Substitutions in an antibody Fv against an Alteromonadaceae DUF2789 domain-containing protein

Target sequence: MLTENLEMKDLFLQLGLANDDESIETFISEHKGLEKSVKLEEAPFWTESQATFIRQSFFEDAEWTELIDQLDNRLR

Starting heavy (HC) and light (LC) chains, each numbered sequentially: VH: EVQLVESGGGLVQPGGSLRLSCAASGFTFSKSVMHWVRQAPGKGLEWVAYIIIRRGYTDYADSVKGRFTISADTSKNTAYLQMNSLRAEDTAVYYCSRLNVKEDGTLAFDYWGQGTLVTVSS VL: DIQMTQSPSSLSASVGDRVTITCRASQAVRSWLAWYQQKPGKAPKLLIYAASSLQSGVPSRFSGSGSGTDFTLTISSLQPEDFATYYCQSSSSYFTFGQGTKVEIK

Computed backbone of the complex, before any changes:
């Protein structure tokens, strides 16, 4: 059952980032090529609050986890 | 009251197998992240493995990959460590520990079991 | 992998002394660092989480500081029950522990 319709723009808003389609693609393009050995939450371009949110979502299996996995894949 | 109780340790010959159990109570096990940490006699602490129970996601230290398997049974509130192809260097006290989220969203390992001894010797 | 290096490996101190233990990460771990105390034959006990936050029930003589790569645990006035081994742990990448610092009575 779908109780919410979360999209990538909602994740970017949650992270405090510009969330229109062009801004999302620009962010991904700017940070693409993240090394496979670097966990997403450990990437140097996150603020501490952004990194903490991503890490917490990963370990708690929060509602954002699927979108975060999609972003992770796109940044590699 | 959070409790973690390890069991299943013992003496085993090299190449043998052993399964450790960590019985948990006092918290919602199905939403938790459980770790195994070991300590060889007279040595420091070494992280071994974790399982994010809700996701079924597991990860392992390089020293045990391919030989050890962490798992969980939510119907029994129990985590397991299946240890195969045991070596002398696996001799250690094995602790289970819970990763918990603090009020500010930070992660902490606030509860540890008493440990169970595994001795791998001829 | 992240390596955690503690200094010193051991020290001798008297009751009442100020004790300082350092922990260095091989790469930045933000504030994702914890300190544990372990007495012989016992499980580790959490002292400090998030580099500087005191765990409930831990005496205020324990404090933690640092971020990034350099972290410090301080015991402001050593008590008889504080003779133990202390470990730092990164919860960044595979939850790596330092090698430990044994605090012994002089």
């Amino acid at each position: 059952m779908l109780t919410e319709n979360l999209e990538m723009k909602d994740l970017f808003l949650q992270l405090g980032l510009a969330n229109d389609d062009e801004s999302i693609e620009t962010f991904i393009s700017e940070h693409k090529g993240l090394e496979k050995s670097v966990k997403l939450e450990e990437a140097p371009f996150w603020t501490e609050s952004q990194a903490t949110f991503i890490r917490q979502s990963f370990f708690e299996d929060a509602e954002w986890t699927e979108l975060i996995d999609q972003l992770d894949n796109r940044l590699r | 009251e959070v409790q973690l109780v390890e069991s299943g340790g013992g003496l085993v010959q090299p190449g043998g197998s052993l399964r450790l159990s960590c019985a948990a109570s006092g918290f919602t096990f199905s939403k938790s992240v459980m770790h195994w940490v070991r300590q060889a006699p007279g040595k420091g602490l070494e992280w071994v493995a974790y399982i994010i129970i809700r996701r079924g996601y597991t990860d392992y230290a390089d020293s045990v990959k391919g030989r050890f398997t962490i798992s969980a049974d939510t119907s029994k509130n129990t985590a397991y460590l299946q240890m195969n192809s045991l070596r002398a260097e696996d001799t250690a006290v094995y602790y289970c520990s819970r990763l918990n989220v603090k009020e500010d969203g930070t992660l902490a390992f606030d509860y540890w079991g008493q440990g169970t001894l595994v001795t791998v010797s001829s | 992998d992240i390596q955690m290096t503690q200094s010193p490996s051991s020290l001798s101190a008297s009751v009442g002394d100020r004790v300082t233990i350092t922990c260095r990460a091989s790469q930045a771990v933000r504030s994702w660092l914890a300190w544990y105390q372990q007495k012989p034959g016992k499980a580790p006990k959490l002292l400090i989480y998030a580099a500087s936050s005191l765990q409930s029930g831990v005496p205020s003589r324990f404090s933690g500081s640092g971020s990034g790569t350099d972290f410090t645990l301080t015991i402001s006035s050593l008590q008889p029950e504080d003779f133990a081994t202390y470990y730092c742990q990164s919860s960044s990448s595979y939850f790596t522990f330092g090698q430990g610092t044994k605090v012994e009575i002089k």

All structures and effects came from comparing computed models, and none was measured.

The first design combined HC R54->Y, D59->E and F109->L, which together seemed favorable to predicted binding. In CDR-H2, HC R54 had rested against target D61, whereas the tyrosine lay against target E60, D61 and T65 and hydrogen-bonded to the backbone of S57, F58 and E60. Neighboring HC R55 lost some contact. HC E59 kept the salt bridge to target K39, and HC 109 made no steady contact. This design became the parent.

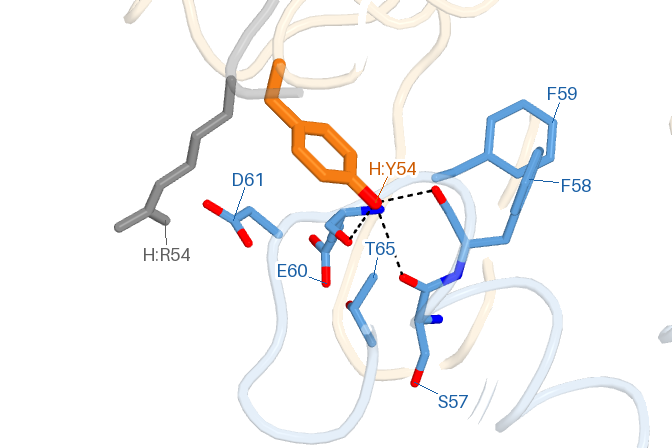
HC R54->Y near target S57 to D61 and T65, with the old side chain gray, the new one orange and target residues blue. Only one of the repeated predictions is pictured each time, with dashes for its possible hydrogen bonds; some don't hold up in repeat predictions, and the text doesn't count them.

My read on HC Y50->A with L107->Y was a probable loss in predicted affinity. HC Y107 kept the leucine's contacts with target R55 and F59 and added hydrogen bonds to Q56, but HC A50 no longer reached target F59. Losing that aromatic packing may have outweighed the new bonds.

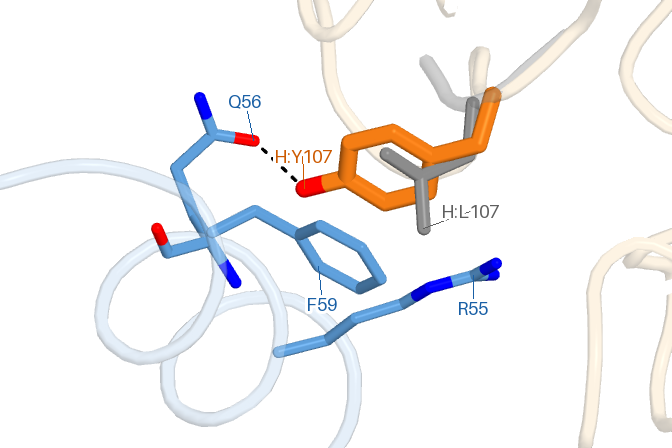
HC L107->Y beside target R55, Q56 and F59.

Introducing LC R30->K and S31->P was predicted to lower binding. LC R30 had hydrogen-bonded to the backbone of target A43 and W46, which lysine did not do despite its matching charge. Proline replaced the serine's hydrogen bond to target E48 with simple packing. CDR-L1 appeared to need well-placed hydrogen-bond donors.

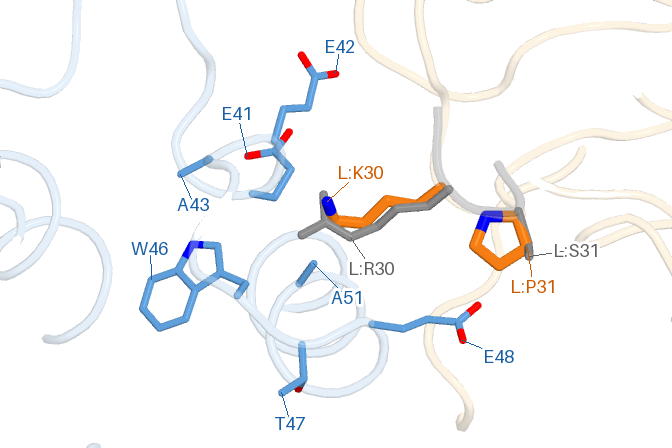
LC R30->K and S31->P near target A43, W46, E48 and A51.

The HC Y50->Q, LC R30->F variant was expected to bind less avidly than the parent. Glutamine only grazed target F59, where tyrosine had packed. Phenylalanine preserved the arginine's packing against target E48 and A51, but its ring could not supply the backbone hydrogen bonds.

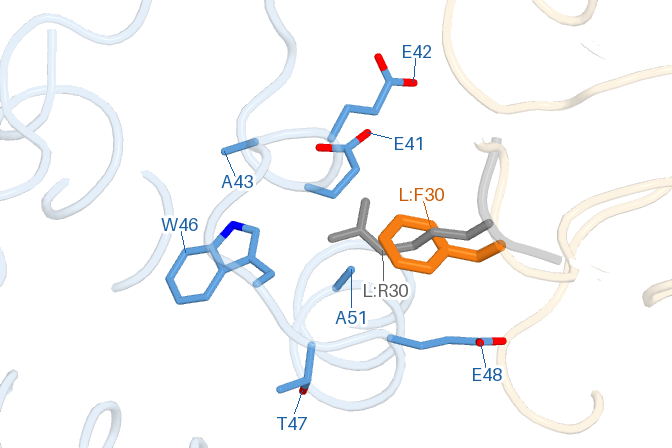
LC R30->F near target A43, W46, E48 and A51.

Placed in the parent, HC R55->H, HC G105->T and LC Y94->H seemed strongly unfavorable to predicted binding. HC H55 settled against target T65, giving up the arginine's salt bridge to D69 and packing against F58. That was the likeliest cause, since the other two positions had little or no target contact before or after.

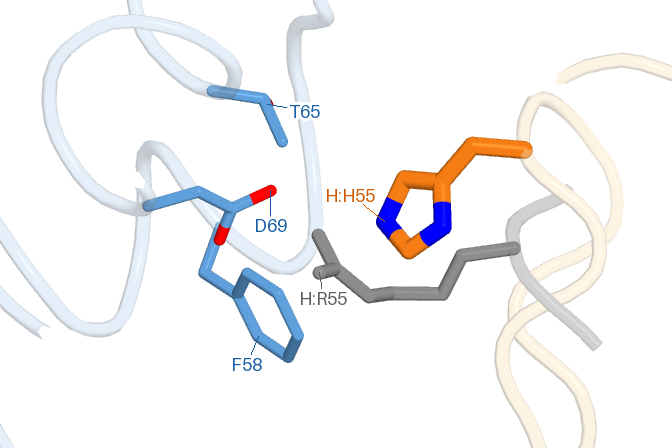
HC R55->H with target F58, T65 and D69.

I read HC L99->M with LC R30->T and S93->D as a probable loss in modelled affinity. Methionine still packed against target F59, but the short LC T30 lost the arginine's backbone bonds. LC D93 put a negative charge beside target E42, where serine had made hydrogen bonds, and presumably repelled it.

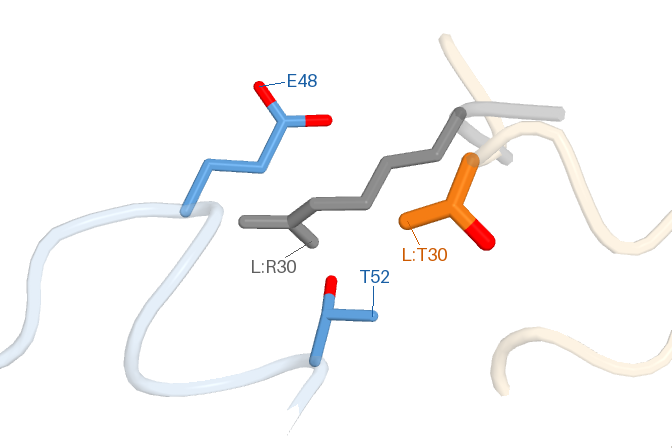
LC R30->T near target E48 and T52, with the old binder overlaid on the new pose.

Introducing LC R30->H and F95->L lowered predicted binding. Histidine retained only the packing against target E48, and the smaller leucine lost steady contact with target F59. Either loss could have been responsible.

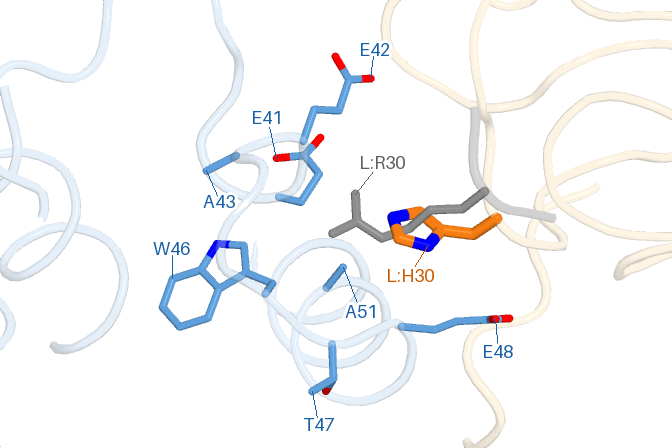
LC R30->H near target A43, W46, E48 and A51.

The HC L107->W, LC S92->F variant was predicted to bind more avidly than the parent. Tryptophan covered target Q56 as well as R55 and F59, while phenylalanine lay against target E42, which serine had hardly reached. LC S91 and S93 gained hydrogen bonds to target R55 and K39, respectively, although LC R30 lost its bond to target W46. The larger side chains may have filled the interface better, and both were carried forward.

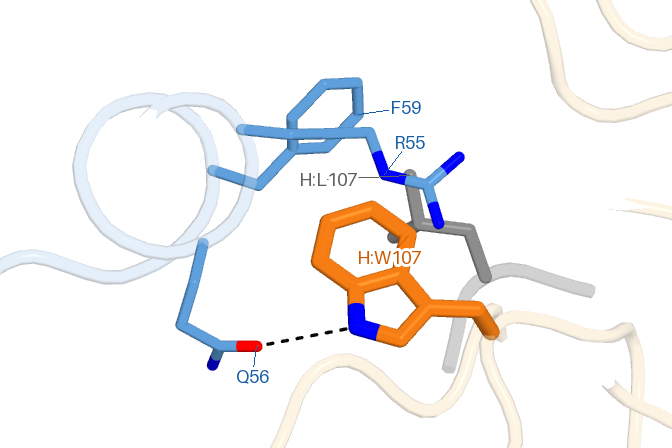
HC L107->W beside target R55, Q56 and F59.

In this parent, LC S31->R and F92->I appeared highly unfavorable to modelled binding. Isoleucine still packed against target E42, but LC R31 lost the serine's hydrogen bonds to target E48. The flanking LC R30 and W32 also lost contacts with target E41, suggesting that the long arginine unsettled CDR-L1.

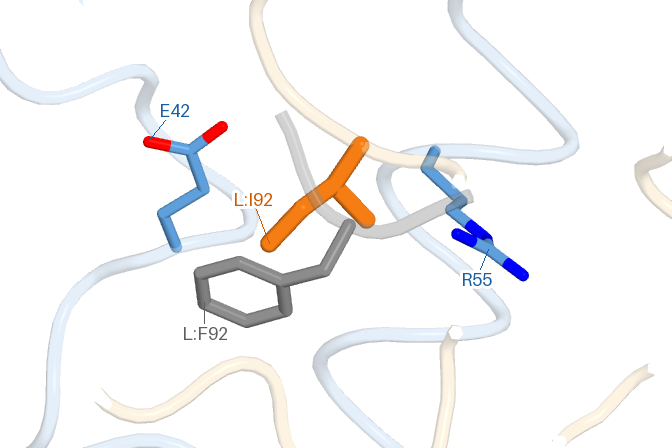
LC F92->I with target E42 and R55.

My read on HC K102->I with W107->L was a probable gain in predicted affinity. The restored leucine gave up packing against target Q56, and isoleucine, like lysine, only brushed target Q56 and E60. These local contacts did not explain the gain. Elsewhere, LC W32 gained a hydrogen bond to target T52, LC F95 packed against target F59, and HC Y54 met target T65. This design became the parent.

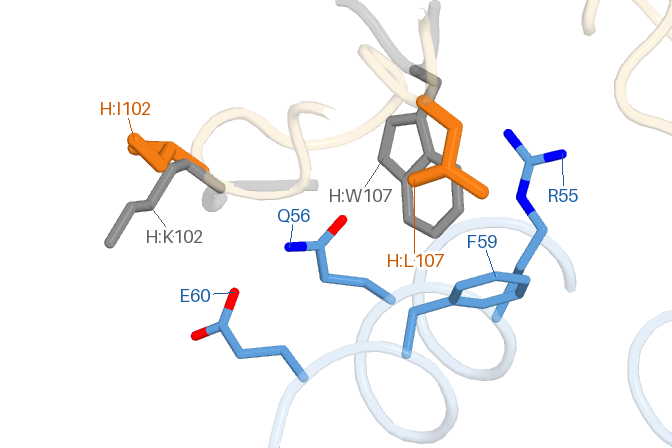
HC W107->L and K102->I near target R55, Q56, F59 and E60.

Introducing HC R55->I, E103->Y and G105->Q was predicted to lower binding sharply. Isoleucine could not replace the salt bridge to target D69 and scarcely reached F58. HC 103 stayed at the fringe, and a new hydrogen bond from the HC Q105 backbone to target Q56 apparently did not compensate.

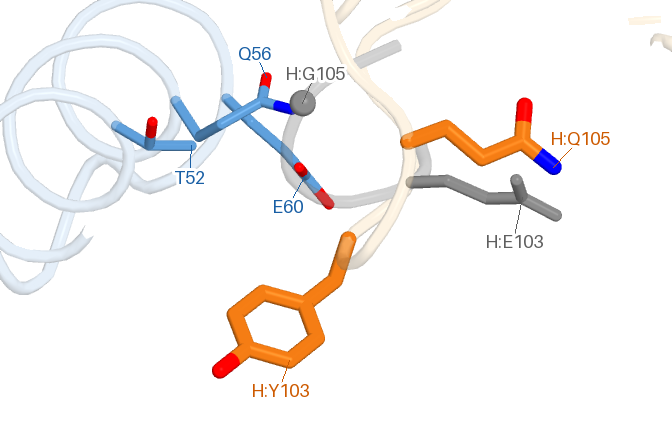
HC G105->Q and E103->Y near target T52, Q56 and E60.

The variant with HC Y54->R, E59->D and L99->T was expected to bind less avidly than the parent. HC R54 and R55 both formed salt bridges to target D61, and HC D59 kept the one to target K39. However, the tyrosine's backbone hydrogen bonds disappeared, and neither HC T99 nor LC F95 packed against target F59. Extra charge pairing seemed a poor exchange for those contacts.

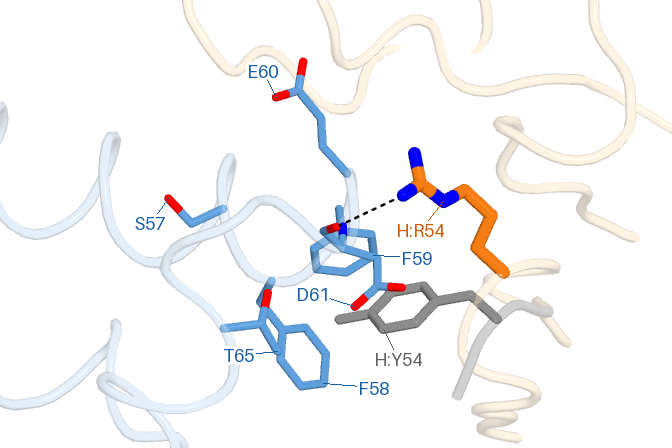
HC Y54->R near target S57 to D61 and T65.

HC V33->S and I102->F, placed in the parent, seemed inconsequential for predicted binding. Serine met target F59 as valine had, and HC F102 lost only marginal contacts. HC I52 and Y54 shed some packing without evident net cost. The parent was kept.

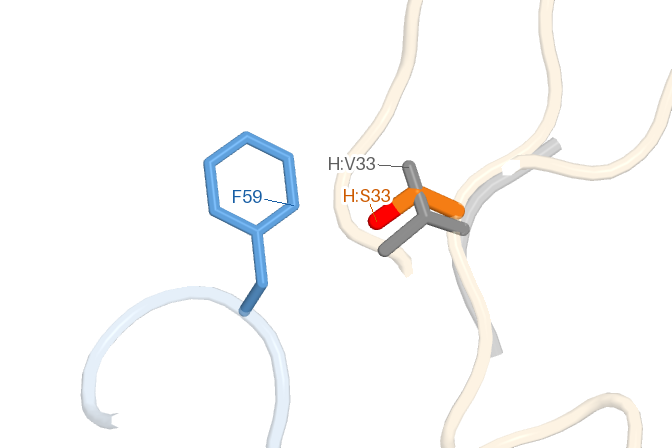
HC V33->S beside target F59.

I read HC V33->S with LC F95->H as a probable loss in computed affinity. Serine again reached target F59, but the more polar histidine lost the phenylalanine's contact with it. Because the previous design had tolerated HC S33, the LC substitution was the likelier cause.

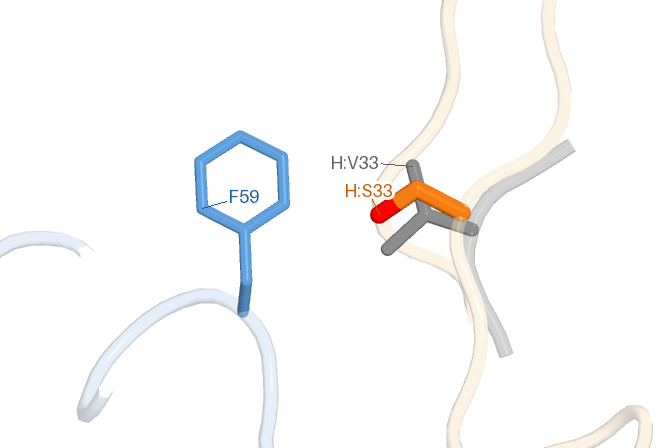
HC V33->S and target F59.

Introducing HC E59->W and LC S91->E greatly lowered predicted binding. Tryptophan lay against target K39 but could not form the glutamate's salt bridge. LC E91 kept its backbone hydrogen bond to target R55 but lost the serine's side-chain bond, despite its complementary charge. HC I52 and Y57 also came away from target F58.

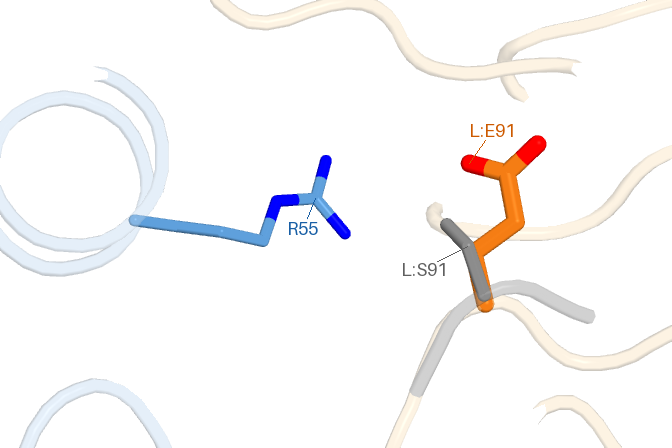
LC S91->E beside target R55.

The HC L99->Y, LC R30->L variant was predicted to bind less avidly than the parent. Tyrosine maintained packing against target F59, while LC L30 lost the arginine's bonds to the backbone of target E41 and A43 and its contact with A51. CDR-H2 also lost packing against target F58 and T65, so the cost may have been shared.

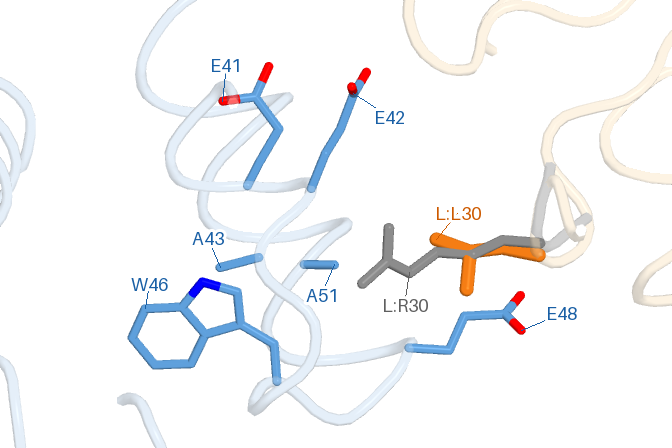
LC R30->L near target E41, A43, E48 and A51.

LC S31->R and F95->M seemed strongly unfavorable to the parent's modelled binding. Arginine again lost the serine's hydrogen bonds to target E48 without forming a salt bridge, and methionine did not reproduce the aromatic contact with target F59. Both designs containing LC R31 fell steeply, which suggested that a small polar residue suited this site.

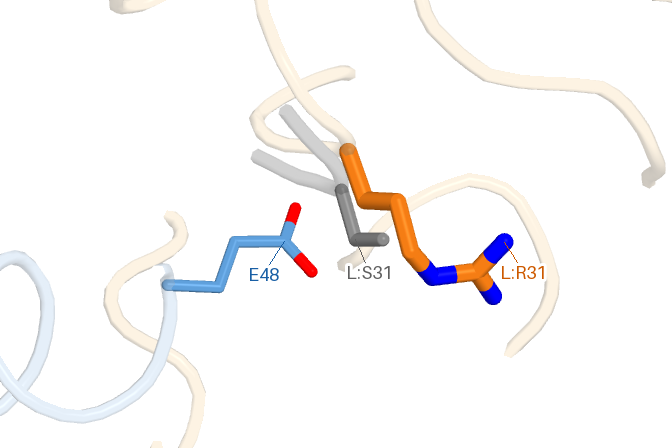
LC S31->R beside target E48.

My read on HC Y50->R with E103->W was probably a large loss in predicted affinity. HC R50 still reached target F59, but it placed a positive charge near target K39, to which tyrosine had hydrogen-bonded. HC W103 added packing against target Q56 and E60, apparently too little to offset the likely repulsion and the packing lost by HC Y54 and LC F95.

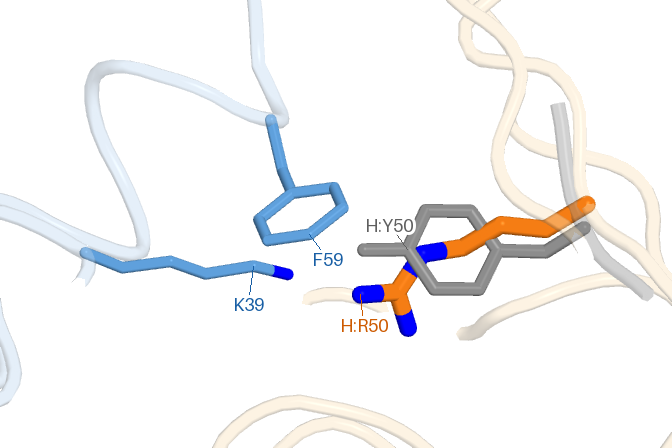
HC Y50->R with target K39 and F59.

The best design was the tenth, which differed from the start by HC R54->Y, D59->E, K102->I and F109->L and by LC S92->F. It was predicted to bind far better than the start, with moderate confidence in the modelled interface.

Its sequence was: VH: EVQLVESGGGLVQPGGSLRLSCAASGFTFSKSVMHWVRQAPGKGLEWVAYIIIYRGYTEYADSVKGRFTISADTSKNTAYLQMNSLRAEDTAVYYCSRLNVIEDGTLALDYWGQGTLVTVSS VL: DIQMTQSPSSLSASVGDRVTITCRASQAVRSWLAWYQQKPGKAPKLLIYAASSLQSGVPSRFSGSGSGTDFTLTISSLQPEDFATYYCQSSFSYFTFGQGTKVEIK

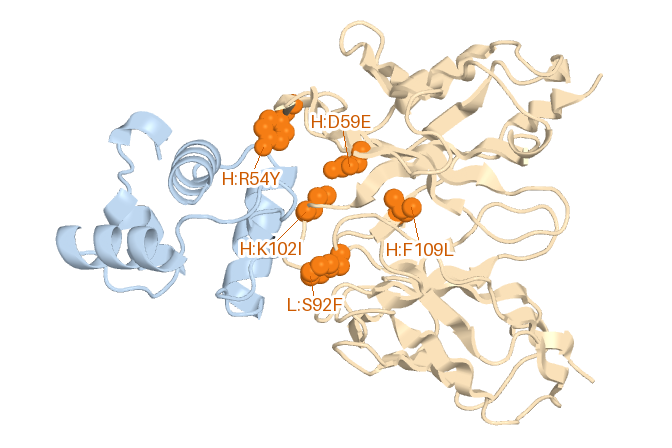
The final complex, with the target pale blue, the binder pale orange and side chains that differ from the start as orange spheres.

Overall, the predictions favored a hydrophobic enclosure for target F59, built from HC V33, Y50, I52, L99 and L107 and LC F95, with HC I52, R55 and Y57 covering target F58. Tyrosine at HC 50 and phenylalanine at LC 95 appeared important, while HC 33 seemed to tolerate serine. Aromatic residues at HC 54 and LC 92 accompanied gains, though substitutions always came in groups, so each positional preference was an inference.

Around that core, the models favored specific polar partners: HC R55 for target D69, an acid at HC 59 for target K39, and LC R30 for the target backbone around A43. Small serines at LC 31, 91 and 93 suited target E48, R55 and E42, respectively. The predictions argued against removing packing around target F59, replacing either arginine, putting like charges beside target K39 or E42, and trading those serines for long charged residues, even when the charges looked complementary.